The target is a bacterial small heat shock protein, or possibly one domain of it. Its site consists of a long helix with an exposed hydrophobic face, together with nearby strands and loops.

Target sequence: MEEMPMNYIKISLDDEITETAREFEKTIDDMFHMINSGYSVSQRTWRPQMDIYESPDRLIIFAEMAGVKREHIHLEISSRTVKVYGRRTTGAGIGNARYHLAEIPFGYFERSLVLPAPIDTDSAEAVYADGLLEIRMTKLPLSKVHKIMFQHR

Starting design, a 71-residue minibinder with three helices: SDVDKMFRMFKLPIRILRSLAKKFADPEAYFKILDKMEEGANNYDLKKIEKHLKKLKKLHKKAMAEYKAAQ

The predicted pose of the binder on its target:
């Protein structure tokens, strides 16, 4: 397992190399579609709704992402930031059909959060169930924060 | 502007491709191409994005053929 550089941890929601390759190929195809469609198709990146919960020792993030496949969720976590990104695919593949109402956002999503306190990136754990992503992080201890501030500039 | 929005649309797929490529056998070969695609997006250069996207597809096809042959 290769470590991410410096202050970032990628928390992988495990998948096989075959599933990774399928998402890679789909993303390539999406980009060709974006290029070939030019400016005629406008599609916004959507932002999952999120909560940040803080206790004395921990930060916990909840993200509502119903319908997103586990293997399509990407996380990047540093001591002061969390980025959640990926893609929600539509299930409506019923050829020869039209929408009368289409409000559910699909396609690419991203959300970046600045954390209210620094965290120990090695402590980060993620659970995804029932369309809810939960990220659990332990805050850096106050003594460690004070030591860093006094020792080096 | 509509042009700014269009080129911003490429950044997230490129980030996803980079994240996925870390799991492949030779991520550096992928990163070199992805770097050029990101340069294209930053510089509003659609031709550069498309050129390197074609290279990326070709690289990946070869890599997957080699992976499958080794199974």
């Amino acid at each position: 397992m290769e470590e991410m550089p410096m202050n970032y941890i990628k928390i992988s929601l495990d998948d096989e190399i075959t599933e990774t390759a399928r998402e890679f190929e789909k993303t390539i195809d999406d980009m060709f579609h974006m290029i070939n469609s030019g400016y005629s198709v406008s599609q916004r990146t959507w932002r999952p709704q999120m909560d940040i919960y803080e206790s004395p020792d921990r930060l916990i993030i909840f993200a509502e992402m119903a319908g997103v496949k586990r293997e399509h969720i990407h996380l990047e976590i540093s001591s002061r930031t969390v980025k959640v990104y990926g893609r929600r695919t539509t299930g409506a593949g019923i050829g020869n059909a039209r929408y009368h109402l289409a409000e559910i956002p699909f396609g690419y999503f991203e959300r970046s959060l600045v954390l209210p306190a620094p965290i120990d990136t090695d402590s980060a754990e993620a659970v995804y169930a029932d369309g809810l992503l939960e990220i659990r992080m332990t805050k850096l201890p106050l003594s460690k924060v004070h030591k860093i501030m006094f020792q080096h500039r | 502007s509509d042009v700014d929005k269009m080129f911003r649309m490429f950044k997230l797929p490129i980030r996803i491709l980079r994240s996925l490529a870390k799991k492949f056998a030779d991520p550096e070969a992928y990163f070199k191409i992805l770097d050029k695609m990101e340069e294209g997006a930053n510089n509003y250069d659609l031709k550069k994005i498309e050129k390197h996207l074609k290279k990326l597809k070709k690289l990946h096809k070869k890599a997957m053929a080699e992976y499958k042959a080794a199974q």

The binder's first helix lies against both the target's helix and its strands, while the third runs along the target's helix. All structures and binding outcomes here are computational predictions, not measurements. Each mutant is made from and compared with the baseline, the best design so far.

The first mutant changes L to Y at position 17 and K to N at position 23. Binder L17 rests against target F24 and T27, while K23 touches target T20 and forms a salt bridge with D15. Predicted binding with these changes worsens sharply, and they are dropped. No reliable pose emerges, so contacts cannot explain the loss, although burying a hydroxyl and removing a salt bridge could both be costly.

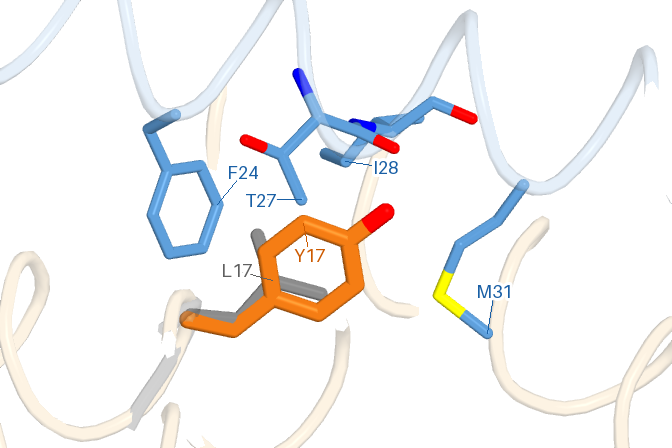
L to Y at position 17, overlaid on the baseline pose, with the old side chain gray, the new one orange, and target F24, T27, I28 and M31 blue. Dashes in these pictures mark polar contacts in a single prediction; the description keeps to bonds found in a majority of the models.

The second mutant changes D to W at position 2, which has no stable target contact, and S to Y at position 19, which hydrogen bonds to target H74. Its predicted affinity trails far behind the baseline's. The binder docks differently, with W2 grazing target D14 and Y19 finding no partner. A bulky ring may not fit where serine meets the strand.

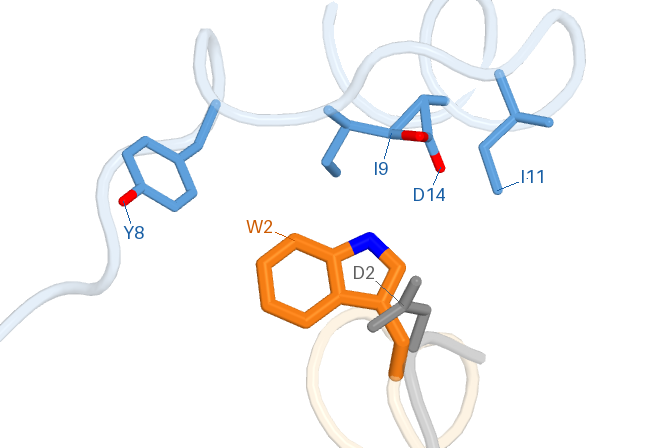
D to W at position 2, with target Y8, I9, I11 and D14.

Next come F to S at position 10 and R to A at position 15. Binder F10 covers target M31, M34 and I35; R15 pairs with target E76 and lies against Y85 and the like-charged K83. After these changes, computed affinity is about the same, and the baseline stays. S10 meets target Y39, A15 brushes Y85, and binder K57 gains a salt bridge to target D29. That bridge and relief of charge repulsion may offset the lost packing.

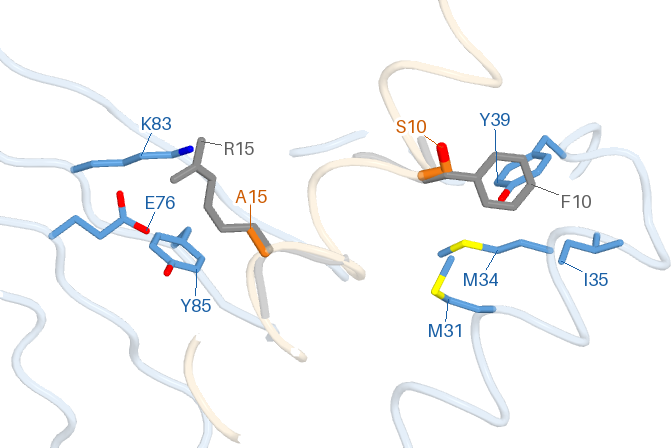
F to S at position 10 and R to A at position 15, with target M31, M34, I35, Y39, E76, K83 and Y85.

The fourth mutant combines M to V at position 9, L to F at position 17 and H to I at position 60. On the target, M9 touches M34, L17 touches F24 and T27, and H60 contacts A21 and F24 and hydrogen bonds to E25. Predicted binding roughly holds, and the baseline is retained. F17 extends to target I28 and M31 and V9 adds Q43, but I60 loses the hydrogen bond. Gains and losses may cancel.

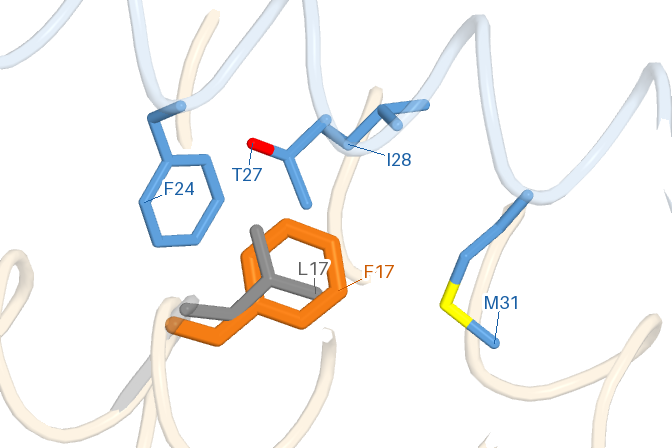
L to F at position 17, with target F24, T27, I28 and M31.

The fifth mutant carries M to Q at position 9, P to Q at position 13 and Y to F at position 30. Binder M9 touches target M34, P13 sits against target M31, M34 and Y108, and Y30 meets target F24. The predicted affinity conferred by these changes exceeds that of the baseline, and all are carried forward. Q9 and F30 keep their partners, while Q13 contacts target T27, M31 and Y108. Removing a mid-helix proline plausibly steadies the first helix, though no change is tested alone.

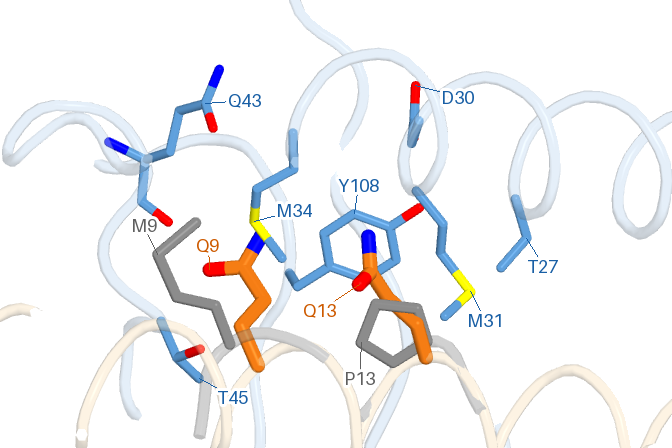
P to Q at position 13 and M to Q at position 9, with target residues including T27, M31, M34 and Y108.

The sixth mutant changes L to I at position 12, I to Y at position 16 and L to V at position 53. On the target, L12 touches Y85 and E110; I16 touches H74, Y85, G86 and Y108; and L53 touches I28, M31 and F32. Modelled affinity is lower afterward. I12 loses contact, Y16 turns to target E23 and T27, and V53 trades target I28 for I35. A loosened grip on the strands is the likely cost.

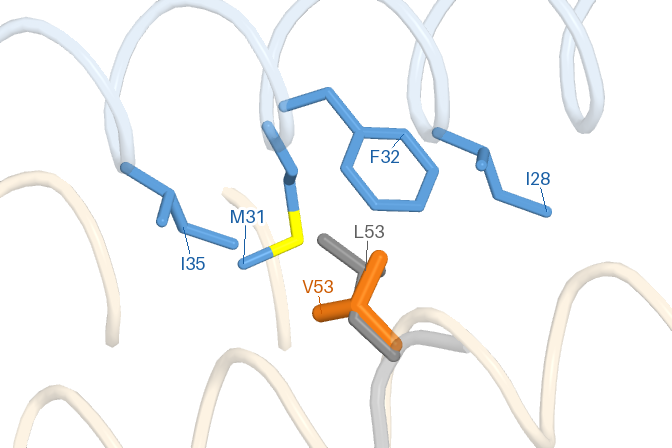
L to V at position 53, with target I28, M31, F32 and I35.

The seventh mutant has F to R at position 10, L to I at position 17 and A to L at position 21. F10 covers target M31, M34 and I35, L17 meets target F24 and T27, and binder A21 just reaches target F24. Binding is predicted to worsen greatly. The binder cannot be placed with confidence, leaving the cause open; a charge on a hydrophobic patch and crowding near target F24 are both possible.

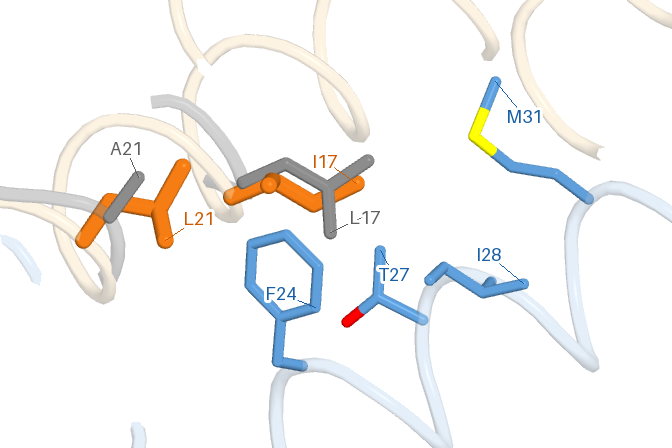
L to I at position 17 and A to L at position 21, overlaid on the baseline pose with target F24, T27, I28 and M31.

The eighth mutant pairs L to Y at position 17 with K to A at position 23, replacing the leucine against target F24 and T27 and the lysine beside target D15 and T20. Its computed affinity falls far short of the baseline's, with no dependable pose. Since phenylalanine is tolerated at position 17, tyrosine's hydroxyl is a suspect, but both mutants with Y17 also lack K23.

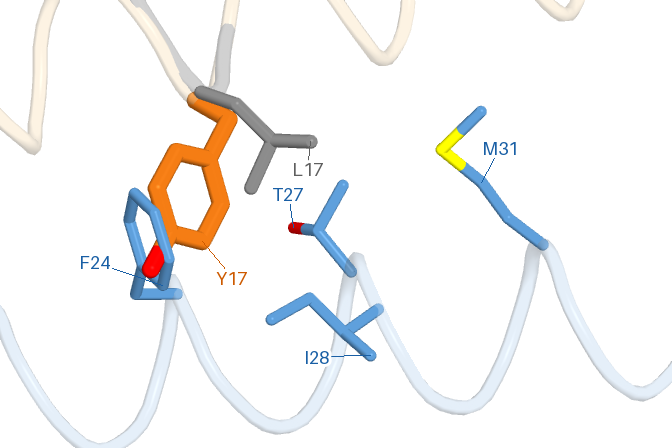
L to Y at position 17, overlaid on the baseline pose with target F24, T27, I28 and M31.

The ninth mutant changes L to Y at position 12, F to H at position 24 and I to M at position 49. L12 contacts target Y85 and E110, the binder's loop residue F24 contacts target I17, T20 and F24, and I49 skims target M31 and I35. After these changes, predicted affinity is lower. The pose shifts and Y12 and H24 disengage, while M49 behaves much like isoleucine. Histidine may be too polar for this stretch of the target's helix.

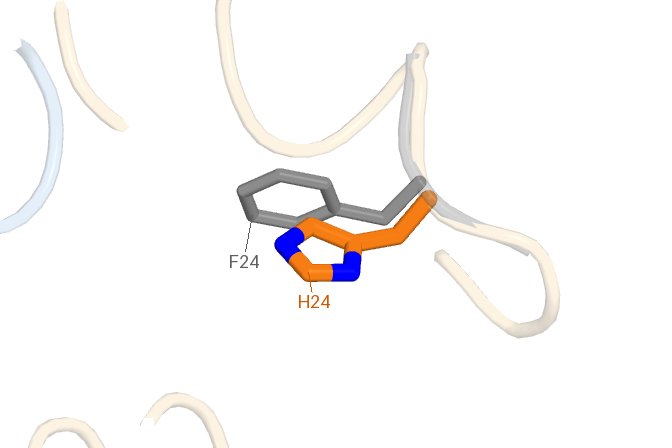
F to H at position 24, with no target residue near enough to draw.

The tenth mutant makes M to Y at position 6, beside target M34 and Y39, and A to F at position 21, at the edge of target F24. Modelled binding worsens markedly. Y6 hydrogen bonds to the backbone of target M34 and F21 presses against target F24, but the binder moves, and its own F24 and F30 lose that ring. The larger residue at position 21 may displace these neighbors.

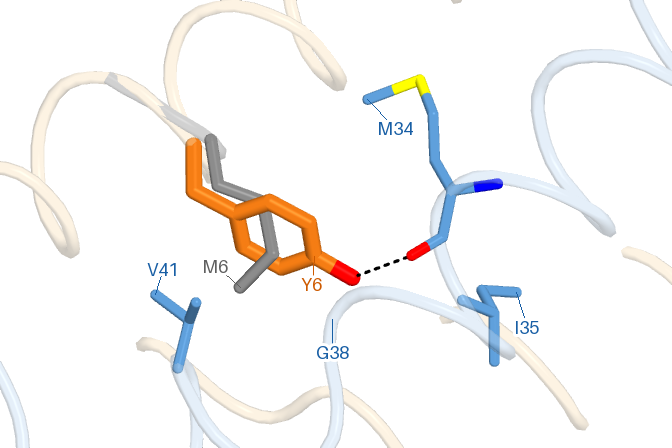
M to Y at position 6, with target M34, I35, G38 and V41.

The eleventh mutant combines M to I at position 6, S to R at position 19 and F to I at position 24. M6 touches target M34 and Y39, S19 hydrogen bonds to target H74, and binder F24 touches target I17, T20 and F24. The expected affinity trails that of the baseline. In a shifted pose, R19 forms a salt bridge with target E23, but I6 and I24 make only glancing contact. The bridge apparently cannot repay what is lost.

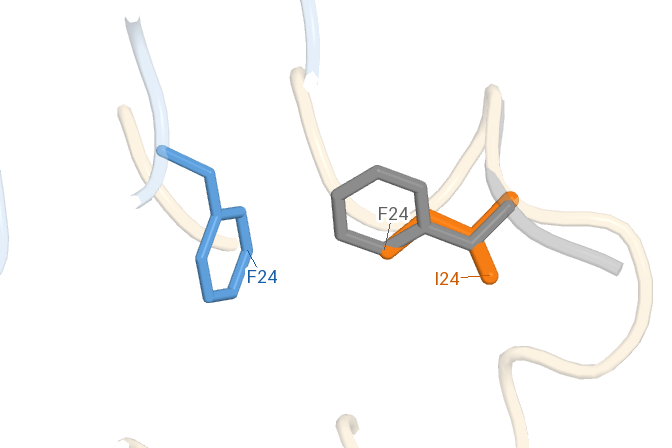
F to I at binder position 24, with target F24.

The twelfth mutant changes K to L at position 23 and L to F at position 53. K23 engages target D15 and T20, and L53 sits among target I28, M31 and F32. Afterward, predicted affinity is much lower. L23 keeps target T20 without the salt bridge, and F53 adds target I35, but the pose shifts and binder K54 leaves target F32. Either the missing charge or the added bulk could be responsible.

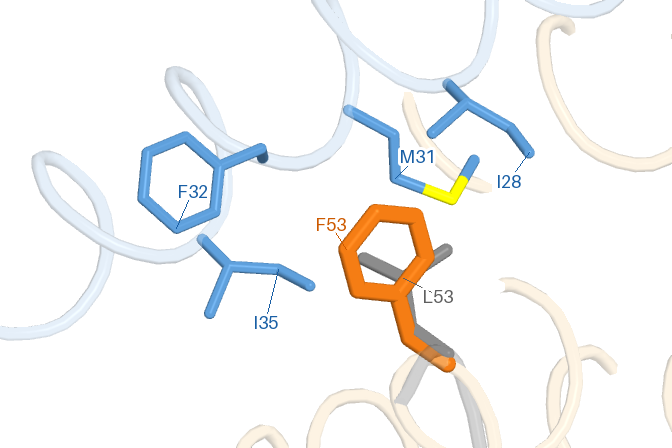
L to F at position 53, with target I28, M31, F32 and I35.

Next are L to M at position 12, which contacts target Y85 and E110, and L to R at position 20, which contacts target T20, E23, F24 and H74. Computed binding with this pair worsens. R20 gains a salt bridge to target E23 and a hydrogen bond to T27, but leaves H74 as the binder shifts, and M12 has no lasting contact. New bonds to the helix seem not to make up for releasing the strands.

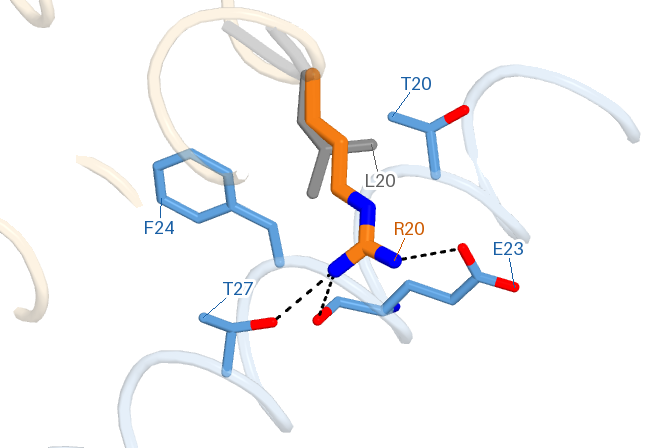
L to R at position 20, with target T20, E23, F24 and T27.

The fourteenth mutant carries L to F at position 12, F to E at position 24 and M to A at position 37. L12 lies on target Y85 and E110, binder F24 on target I17, T20 and F24, and M37 on target M31. Its predicted affinity falls below the baseline's. The pose shifts and none of the new residues holds the target, suggesting that lost hydrophobic packing is the cause.

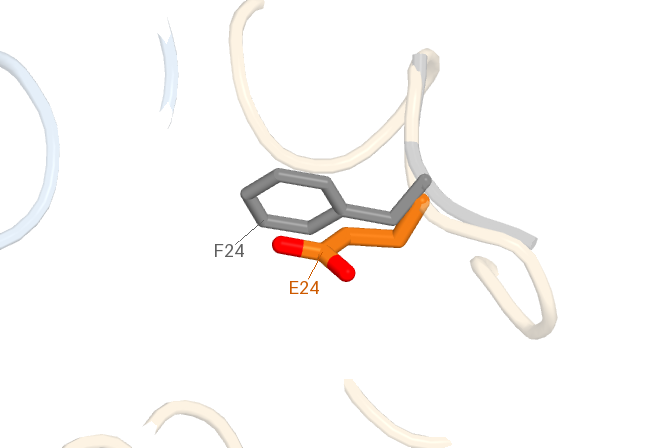
F to E at position 24, with no target residue near enough to draw.

The fifteenth mutant changes L to N at position 12, against target Y85 and E110, and L to W at position 17, against target F24 and T27. After these changes, modelled affinity is far lower. W17 hydrogen bonds to target T27 and reaches I28 and M31, but N12 disengages and binder M37 loses target M31 in a shifted pose. The indole may be too large, and asparagine is probably a poor substitute for leucine against an aromatic ring.

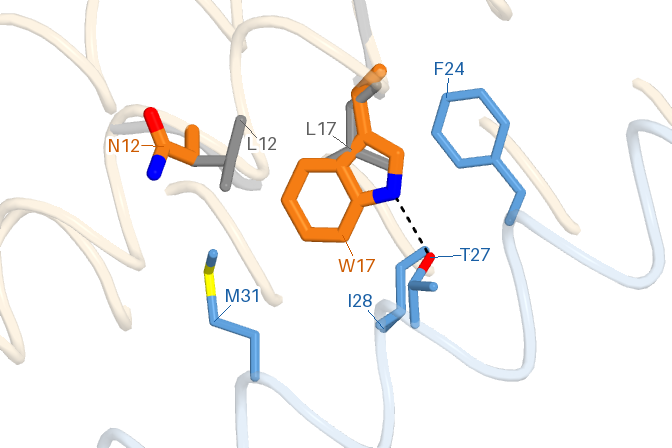
L to W at position 17 and L to N at position 12, with target F24, T27, I28 and M31.

The sixteenth mutant makes M to Q at position 6, which touches target M34 and Y39, and Y to R at position 67, which touches target I17. Predicted binding improves, and this becomes the baseline. Q6 retains target M34, while R67 keeps target I17 and adds a salt bridge to D14. Long polar side chains may suit these ends of the interface, packing with their stems while their tips meet water or an opposite charge.

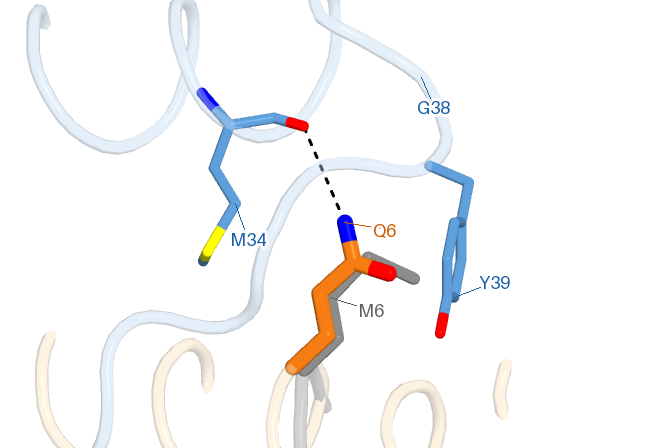
M to Q at position 6, with target M34, G38 and Y39.

The seventeenth mutant changes K to E at position 5, which has no stable contact, and L to N at position 20, which meets target T20, E23, F24 and H74. The computed affinity surpasses the baseline's, and both changes are kept. E5 rests on target Y39, and N20 touches target T20 and hydrogen bonds to E23. Binder I16 also gains target E23, and binder F24 gains target A21. A compact amide may satisfy the target's glutamate without moving the binder, though E5 could share the credit.

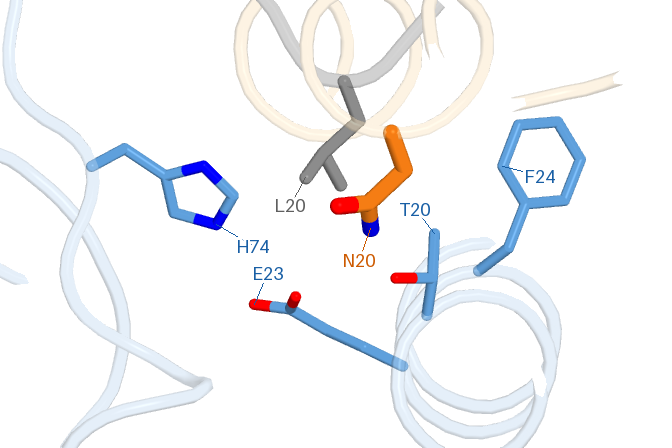
L to N at position 20, with target T20, E23, F24 and H74.

The eighteenth mutant has E to I at position 5 and Q to G at position 9. E5 touches target Y39, while Q9 now contacts target M34 and Y108 and hydrogen bonds to T45 and the Q43 backbone. Predicted affinity is lower after these changes. I5 only brushes target Q43, G9 makes no steady contact, and binder Q6 loses its partners. Glycine removes the hydrogen bonds and probably loosens the helix.

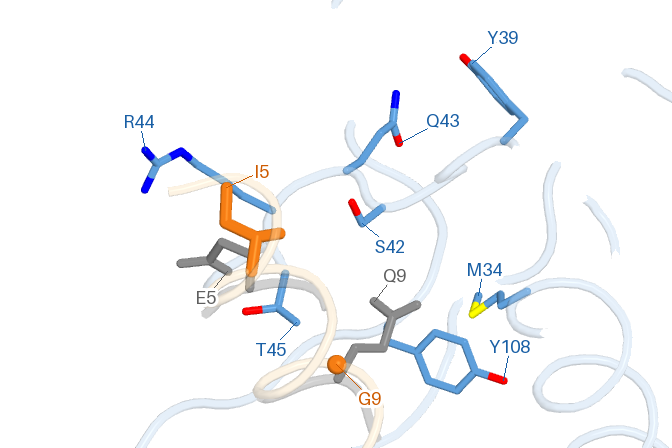
Q to G at position 9 and E to I at position 5, with target residues including M34, Y39, Q43, T45 and Y108.

The nineteenth mutant changes E to Y at position 5, beside target Y39, and L to V at position 12, now against target Y85, Y108 and E110. Modelled binding worsens. Y5 contacts target Y39 and R44, but V12 loses target Y85, and binder Q9 loses its bond to target Q43. Valine may be too short to span leucine's site.

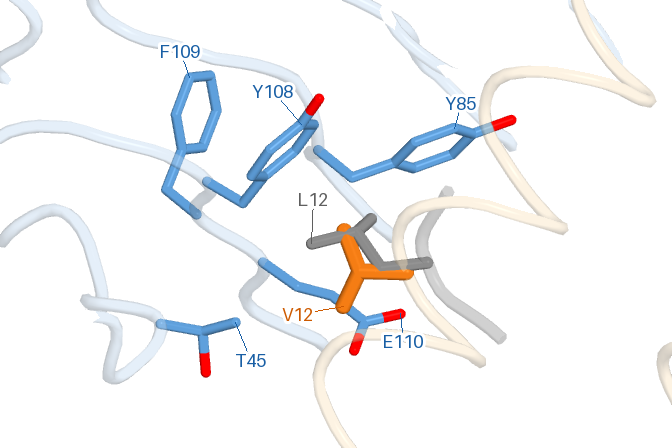
L to V at position 12, with target T45, Y85, Y108, F109 and E110.

The best design overall is the seventeenth mutant, which has a confidently modelled interface and is predicted to bind far better than the start. It carries K to E at position 5, M to Q at positions 6 and 9, P to Q at position 13, L to N at position 20, Y to F at position 30 and Y to R at position 67.

Final sequence: SDVDEQFRQFKLQIRILRSNAKKFADPEAFFKILDKMEEGANNYDLKKIEKHLKKLKKLHKKAMAERKAAQ

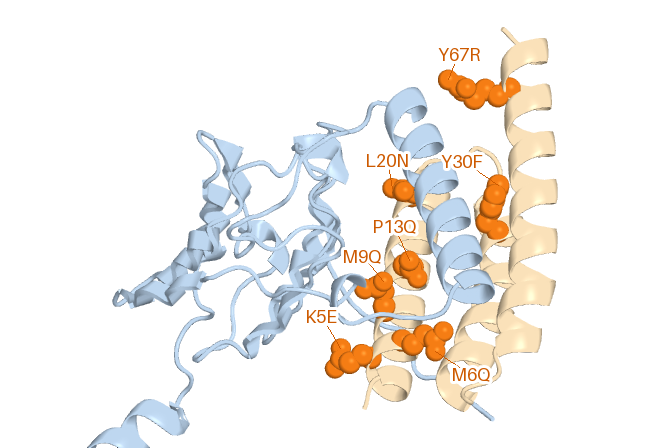
The final complex, with the target pale blue, the binder pale orange and side chains that differ from the start as orange spheres.

For this target, the predictions favor a hydrophobic center with a polar rim, although changes always come in groups and individual roles are inferred. Binder L17, F24, F30, M37, L53 and L56 cover the target helix from I17 to F32. Binder L12 and I16 hold the surface around target Y85 and Y108, with the small S19 bonding to target H74. At the rim, the favored choices are glutamate at position 5, glutamine at 6, 9 and 13, asparagine at 20 facing target E23, lysine at 23 and arginine at 67. The last two pack against the target in the final model without their earlier salt bridges. Positions 10 and 15 appear more forgiving, accepting serine and alanine together.

The predictions disfavor every mutant that replaces binder L12, S19, K23, F24 or L53. They also argue against tyrosine, tryptophan or isoleucine at position 17, bulk at 21 and glycine at 9. Extra contacts bring no predicted benefit when they move the binder, and the favored designs hold the target's helix and strands together.